# Substitutions in a minibinder against ribosomal protein L29

The target is the 50S ribosomal protein L29 from Planctomycetota.

Target sequence: MKRENLEWQLNRASTELSACEKQLEQDGIAADRRELNPKWRNLSARCRQLRRRLIAVTKVEANNAEVTQRKEAKSAETASAS

Starting binder: PDVAIIDAILTILIGATDGITDIIEKIADIMIKIQKEGEEEEEEEEEINKALNGIIEALEEILDVLEEIQDPLIKLLLENS

Computed backbone of the complex, before any changes:
Amino acid sequence: MKRENLEWQLNRASTELSACEKQLEQDGIAADRRELNPKWRNLSARCRQLRRRLIAVTKVEANNAEVTQRKEAKSAETASAS
Amino acid sequence: PDVAIIDAILTILIGATDGITDIIEKIADIMIKIQKEGEEEEEEEEEINKALNGIIEALEEILDVLEEIQDPLIKLLLENS
């Protein structure tokens, strides 16, 4: 749930960033001057932060799933000791 | 609305978001290390994992609030830039 919501938010933010970059290109702003634009800086930061959150959430989900699987395996092993 | 002030506020919010995300990443790394290298009893490991997950959930809620605050400020930048 949380991971999927972050993926959706990242896709939306990436679309907004691309639109911003296109507008800057139309205005004749070189790529190395994009950081001077507050709109680009904040959209870029949002994309970066959402990507980082997604990576972190994925790590936690994978670890929790492994812990749960290990716990279930131990319980099944005990139950099948007949 | 003063663009310089709005940009300064957004910069602070971005920094806070980065800091909280760093903490979450470190907590996730700790959880993974405990799971892989843990020699602790299953009960103790479960308590630590539950506590760390609870901390991550609280931090994620703070991040959600910070992002919600950013939305109207970004909109103001768009209208004034």

All structures and changes in binding described here are computed predictions, and none has been checked by measurement.

## 1. Mutant p.Thr21Val

Thr21, in the binder's first helix, rests against target Arg52. Is the p.Thr21Val mutant a poorer binder than the starting design?

No, it is predicted to be a far better binder, and the substitution is carried forward. Val21 touches both Arg52 and Arg53 of the target. Exchanging a hydroxyl for a methyl group probably suits the hydrocarbon stems of these arginines.

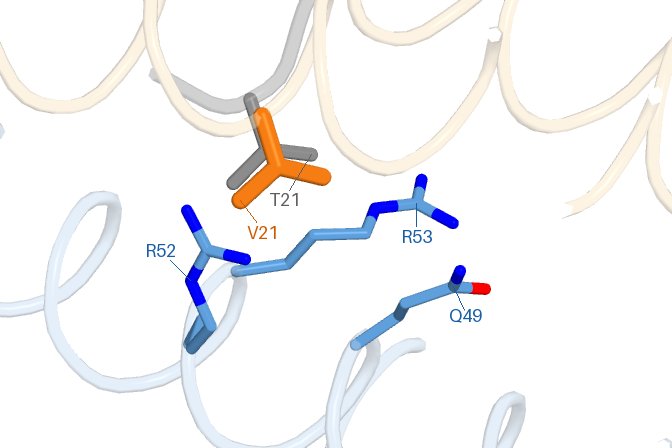
The p.Thr21Val site, with the old side chain gray, the new one orange, and target Gln49, Arg52 and Arg53 blue. Each close-up shows one of several predicted models, with close polar atoms joined by dashes; some don't hold up in repeat predictions, and the text doesn't count them.

## 2. Mutant p.Asp7Gln, p.Glu60Trp

Binder Asp7 (first helix) and Glu60 (second helix) form salt bridges with target Arg41 and Arg53, respectively. How do p.Asp7Gln and p.Glu60Trp together affect recognition?

Predicted recognition suffers greatly relative to the best design so far. Gln7 only grazes target Arg41, while Trp60 lies against target Met1, Arg53, Ala56 and Val57. The added packing apparently cannot make up for the lost charge pairs.

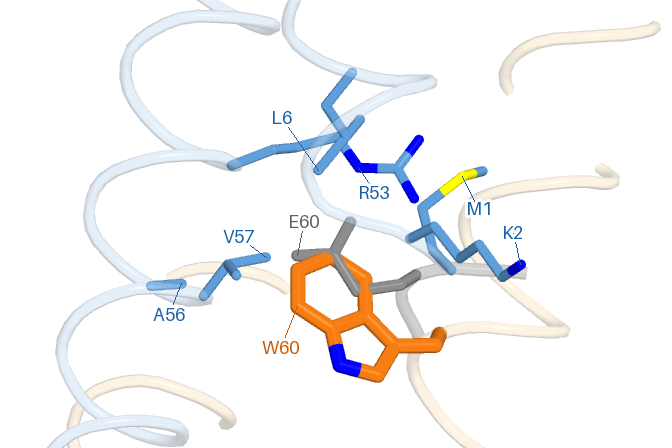
The p.Glu60Trp site with target Met1, Arg53, Ala56 and Val57.

## 3. Mutant p.Ile56Pro, p.Leu78Ile

In the binder's second helix, Ile56 brushes target Val60 and Leu78 contacts target Lys39. Would a mutant with p.Ile56Pro and p.Leu78Ile lose grip?

Yes, its modelled grip loosens sharply. Pro56 meets target Val57 and Val60, and Ile78 still touches target Lys39, but binder Met31 and Gln35 lose contacts. Proline may distort the helix, although its effect is not isolated.

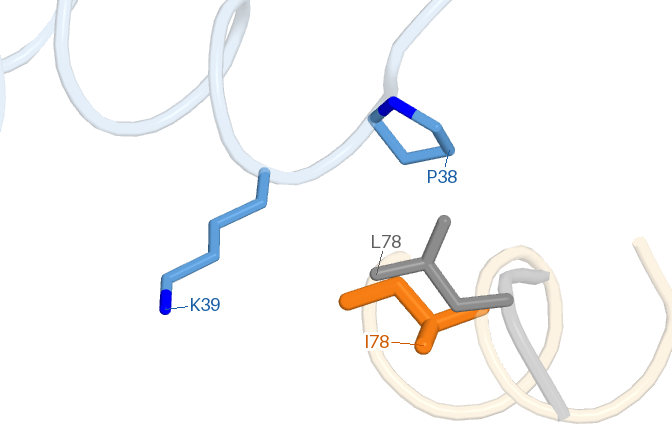
The p.Leu78Ile site with target Pro38 and Lys39, the old binder overlaid on the new pose.

## 4. Mutant p.Thr17Tyr

Binder Thr17, in the first helix, sits against target Gln49. Does p.Thr17Tyr bring stronger binding?

No; predicted binding roughly matches the best design so far, which keeps threonine. Tyr17 retains the contact and adds packing and a hydrogen bond with target Arg53. Binder Val21 loses touch with that arginine, so gain and loss may cancel.

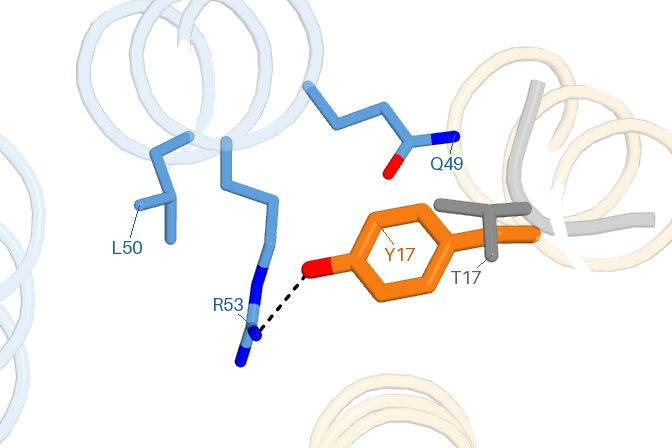
The p.Thr17Tyr site with target Gln49, Leu50 and Arg53.

## 5. Mutant p.Thr11Asn, p.Glu60Asp

Binder Thr11, in the first helix, scarcely reaches target Arg41, while binder Glu60 pairs with target Arg53. What is the expected outcome of p.Thr11Asn with p.Glu60Asp?

Improved binding is expected, and both substitutions are carried forward. Asn11 hydrogen-bonds to target Arg41, and Asp60 forms salt bridges with target Lys2 and Arg53. Nearby, binder Leu10 shifts onto target Pro38 and binder Ile14 onto target Arg41. Either substitution, or both, could explain the gain.

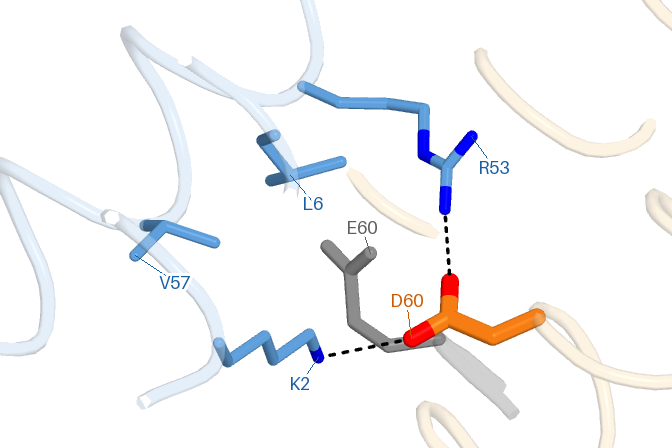
The p.Glu60Asp site with target Lys2 and Arg53.

## 6. Mutant p.Ile14Met

Binder Ile14, in the first helix, now leans on target Arg41. Is the p.Ile14Met mutant a poorer binder than the best design so far?

Yes, it is predicted to be much poorer. Met14 lies against target Asn42 and Ala45 instead, with a backbone hydrogen bond to target Gln49. Binder Asn11 and Thr17 lose their hydrogen bonds. The stiffer, branched isoleucine may hold this region in a better arrangement.

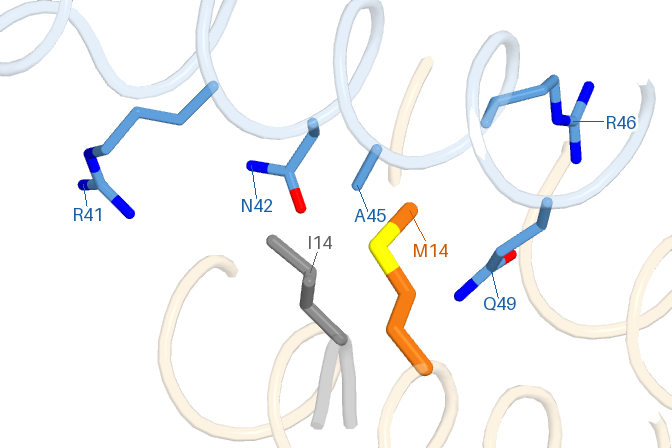
The p.Ile14Met site with target Arg41, Asn42, Ala45 and Gln49.

## 7. Mutant p.Ile14Ser, p.Thr17Gln

Binder Ile14 touches target Arg41, and binder Thr17 hydrogen-bonds to target Gln49. What do p.Ile14Ser and p.Thr17Gln do to recognition?

Computed recognition suffers badly. Ser14 hydrogen-bonds to target Gln49, and Gln17 rests against the same residue. Serine, like methionine, gives up the packing on target Arg41, a plausible cause, though Gln17 may contribute.

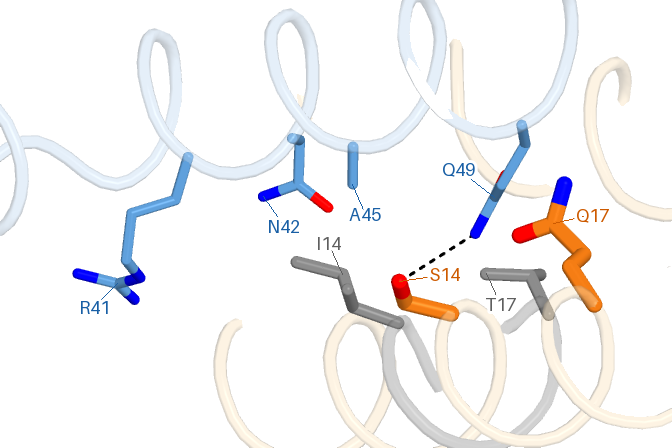
The p.Ile14Ser and p.Thr17Gln sites with target Arg41, Asn42, Ala45 and Gln49.

## 8. Mutant p.Gln35Asn

Gln35, late in the binder's first helix, touches and hydrogen-bonds to target Asn63. Would the p.Gln35Asn mutant lose grip?

No, its predicted grip stays about the same, and it is not adopted. Asn35 keeps those interactions, touches target Val67 and hydrogen-bonds to target Glu66 and Arg70. Such bonds may add little because they replace bonds to water.

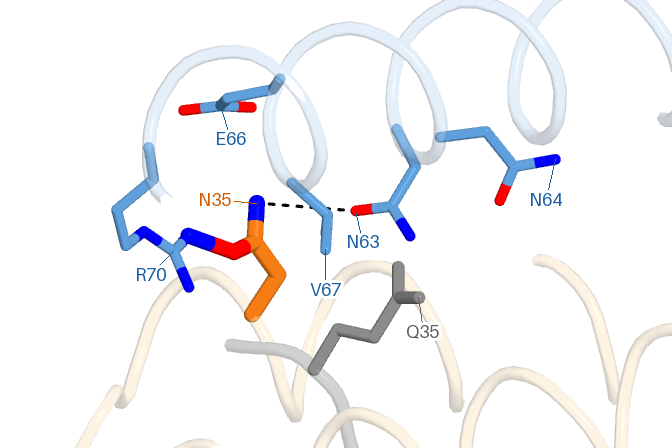
The p.Gln35Asn site with target Asn63, Glu66, Val67 and Arg70.

## 9. Mutant p.Asp7Glu, p.Glu42Tyr

Binder Asp7 pairs with target Arg41, and binder Glu42, in the second helix, touches target Lys71. Do p.Asp7Glu and p.Glu42Tyr strengthen binding?

No, modelled binding weakens. Glu7 keeps the salt bridge, and Tyr42 lies against target Arg70. Binder Asn11 and Ile14 lose their hold on target Arg41. That disturbance, or removing an acid near basic target residues, could be responsible.

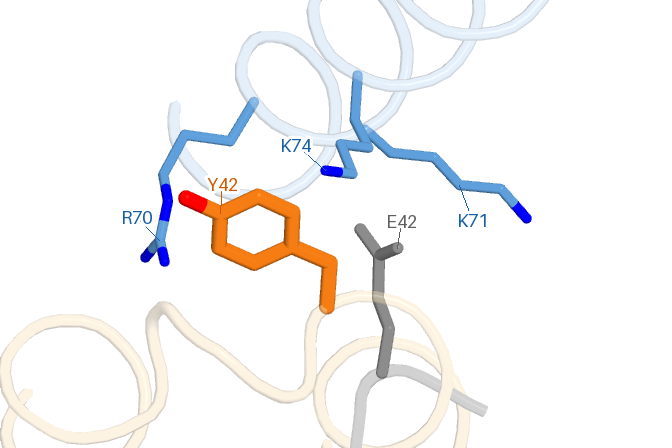
The p.Glu42Tyr site with target Arg70, Lys71 and Lys74.

## 10. Mutant p.Leu10Asp, p.Glu46Ala

Binder Leu10 (first helix) rests on target Pro38, and binder Glu46 (second helix) forms a salt bridge with target Lys71. What is expected of p.Leu10Asp with p.Glu46Ala?

Greatly diminished binding is expected. Asp10 hydrogen-bonds to target Asn42 instead, and Ala46 makes no lasting contact. Losing either the hydrophobic contact or the charge pair could be costly.

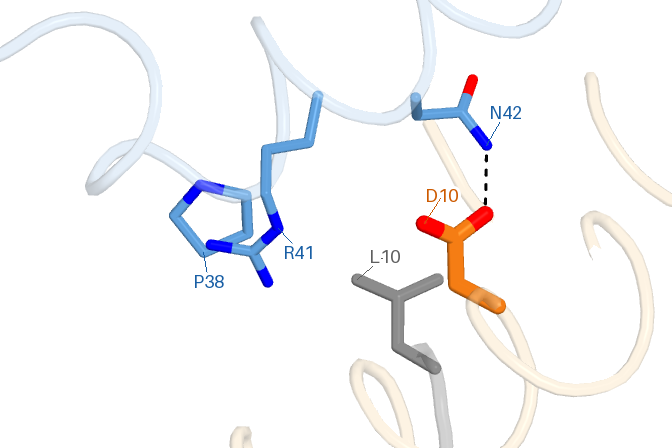
The p.Leu10Asp site with target Pro38, Arg41 and Asn42.

## 11. Mutant p.Glu25Asp

Binder Glu25, in the first helix, lies along target Arg52 and forms a salt bridge with it. Is the p.Glu25Asp mutant a poorer binder?

Yes, far poorer in the prediction. Asp25 pairs with target Lys59 instead. Since the charge is unchanged, glutamate's extra length probably matters for reaching and lying against the arginine.

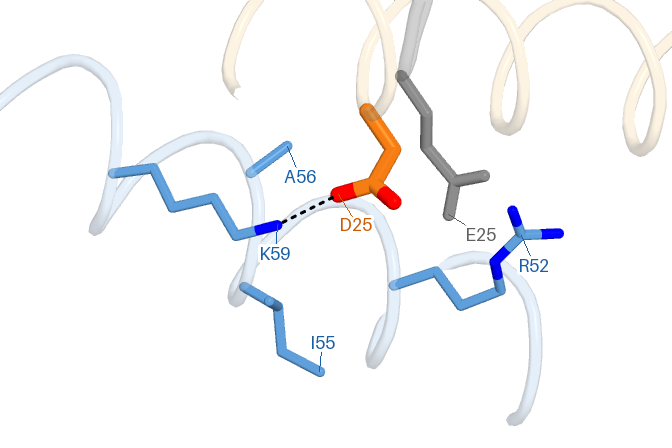
The p.Glu25Asp site with target Arg52 and Lys59.

## 12. Mutant p.Ile32Trp

Binder Ile32, in the first helix, contacts target Lys59 and Asn63. How does p.Ile32Trp affect recognition?

Predicted recognition suffers severely. Trp32 keeps those partners, adds target Ala62 and Glu66, and hydrogen-bonds to the backbone of target Lys59. Far along the helix, binder Leu10, Asn11 and Ile14 lose their previous contacts, suggesting that the bulky ring shifts the binder's placement.

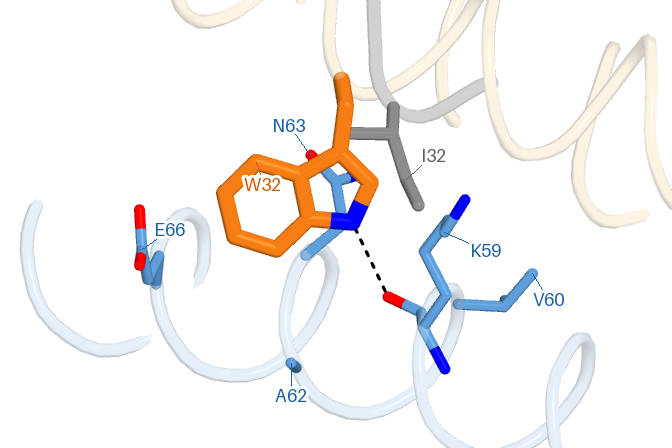
The p.Ile32Trp site with target Lys59, Ala62, Asn63 and Glu66.

## 13. Mutant p.Leu10Lys, p.Asp18Glu

In the binder's first helix, Leu10 touches target Pro38, while Asp18 pairs with target Arg48 and hydrogen-bonds to target Gln49. Would p.Leu10Lys with p.Asp18Glu loosen the grip?

Yes, the computed grip becomes much looser. Lys10 moves to target Asn42, and Glu18 switches to target Arg52. The lost contacts may be the cause, as may adding positive charge beside a basic surface.

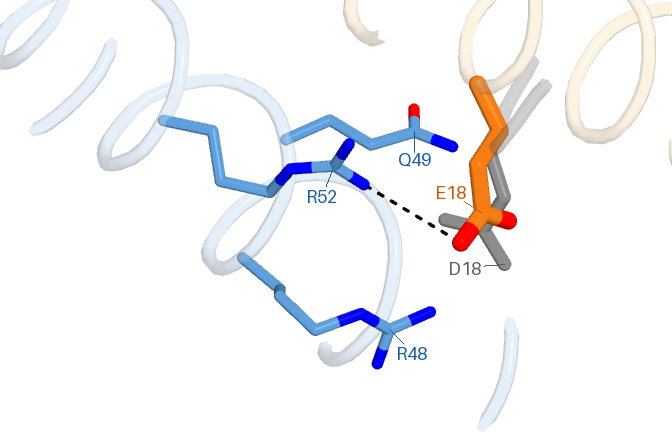
The p.Asp18Glu site with target Arg48, Gln49 and Arg52.

## 14. Mutant p.Asp29Glu, p.Glu39Ala

Binder Asp29, in the first helix, forms a salt bridge with target Lys59, while Glu39, in the binder's loop, has no stable target partner. Do p.Asp29Glu and p.Glu39Ala bring stronger binding?

No; predicted binding is about level with the best design so far, and neither is kept. Glu29 loses the salt bridge, and Ala39 only skims target Arg70. That bridge therefore seems dispensable.

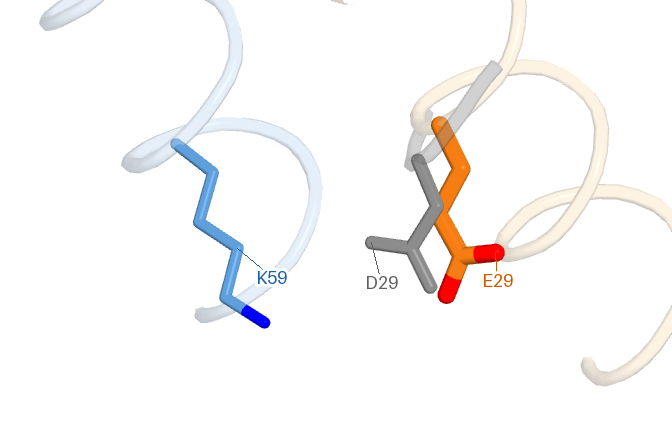
The p.Asp29Glu site with target Lys59.

## 15. Mutant p.Leu10Tyr, p.Ile74Met

Binder Leu10 touches target Pro38, and binder Ile74, in the second helix, covers target Pro38, Lys39 and Asn42. What is the expected outcome of p.Leu10Tyr with p.Ile74Met?

Much weaker binding is predicted. Met74 keeps the same partners, while Tyr10 moves against target Arg41 and Asn42, hydrogen-bonding to the latter. Like aspartate and lysine here, tyrosine leaves the target proline, which may explain the decline.

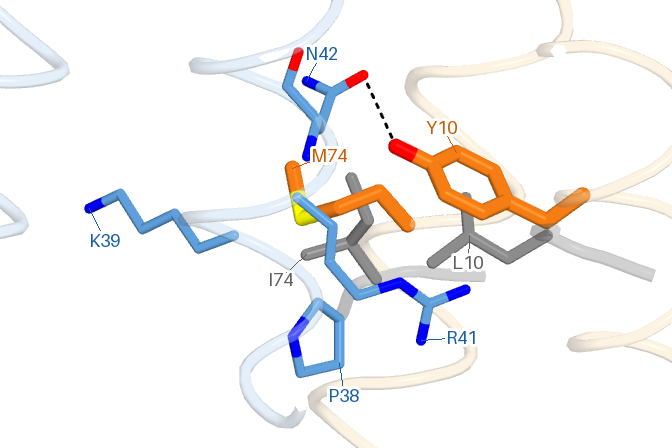
The p.Leu10Tyr and p.Ile74Met sites with target Pro38, Lys39, Arg41 and Asn42.

## 16. Mutant p.Ile56Leu

Binder Ile56, in the second helix, now makes only glancing contact with target Lys2. Is the p.Ile56Leu mutant a poorer binder?

No, it is predicted to be about equivalent, and isoleucine stays. Leu56 has no persistent target contact, so a similar, helix-friendly side chain probably changes little.

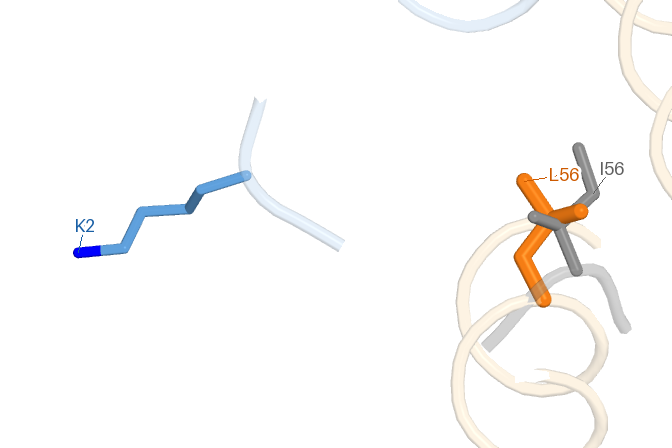
The p.Ile56Leu site with target Lys2.

## Which design comes out best?

Mutant 5, carrying p.Thr11Asn, p.Thr21Val and p.Glu60Asp, is predicted to bind far better than the starting design, and its interface is modelled with confidence.

Final binder: PDVAIIDAILNILIGATDGIVDIIEKIADIMIKIQKEGEEEEEEEEEINKALNGIIEALDEILDVLEEIQDPLIKLLLENS

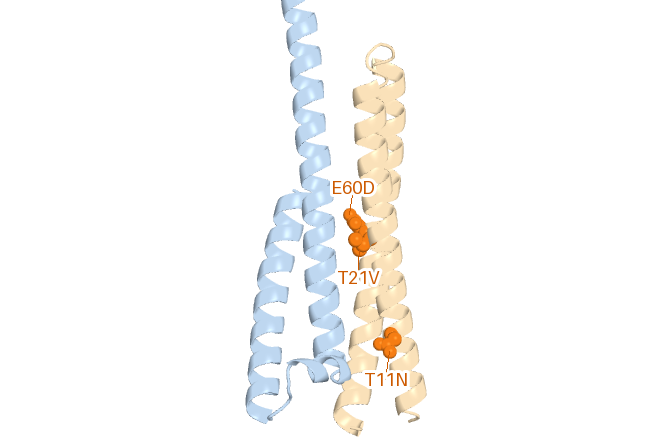
The whole final complex, with the target pale blue, the binder pale orange and the side chains that differ from the start as orange spheres.

## What does this target want from a binder?

The predictions favor compact hydrophobic side chains and acids of the right length against a target face rich in arginine and lysine. Single substitutions give the clearest support for four binder residues: Val21 against target Arg52 and Arg53, Ile14 against target Arg41, Ile32 against target Lys59 and Asn63, and Glu25 reaching target Arg52.

Paired substitutions suggest, less firmly, keeping the binder's hydrophobic Leu10, hydrogen-bonding Asn11, and acidic Asp7, Asp18, Glu46 and Asp60.

The predictions argue against tryptophan at binder position 32, methionine at 14 and a shorter acid at 25, and probably against proline within a helix or removing acids that face the target. Extra contacts alone are a poor guide, since mutants that gain them often lose others further along the helix.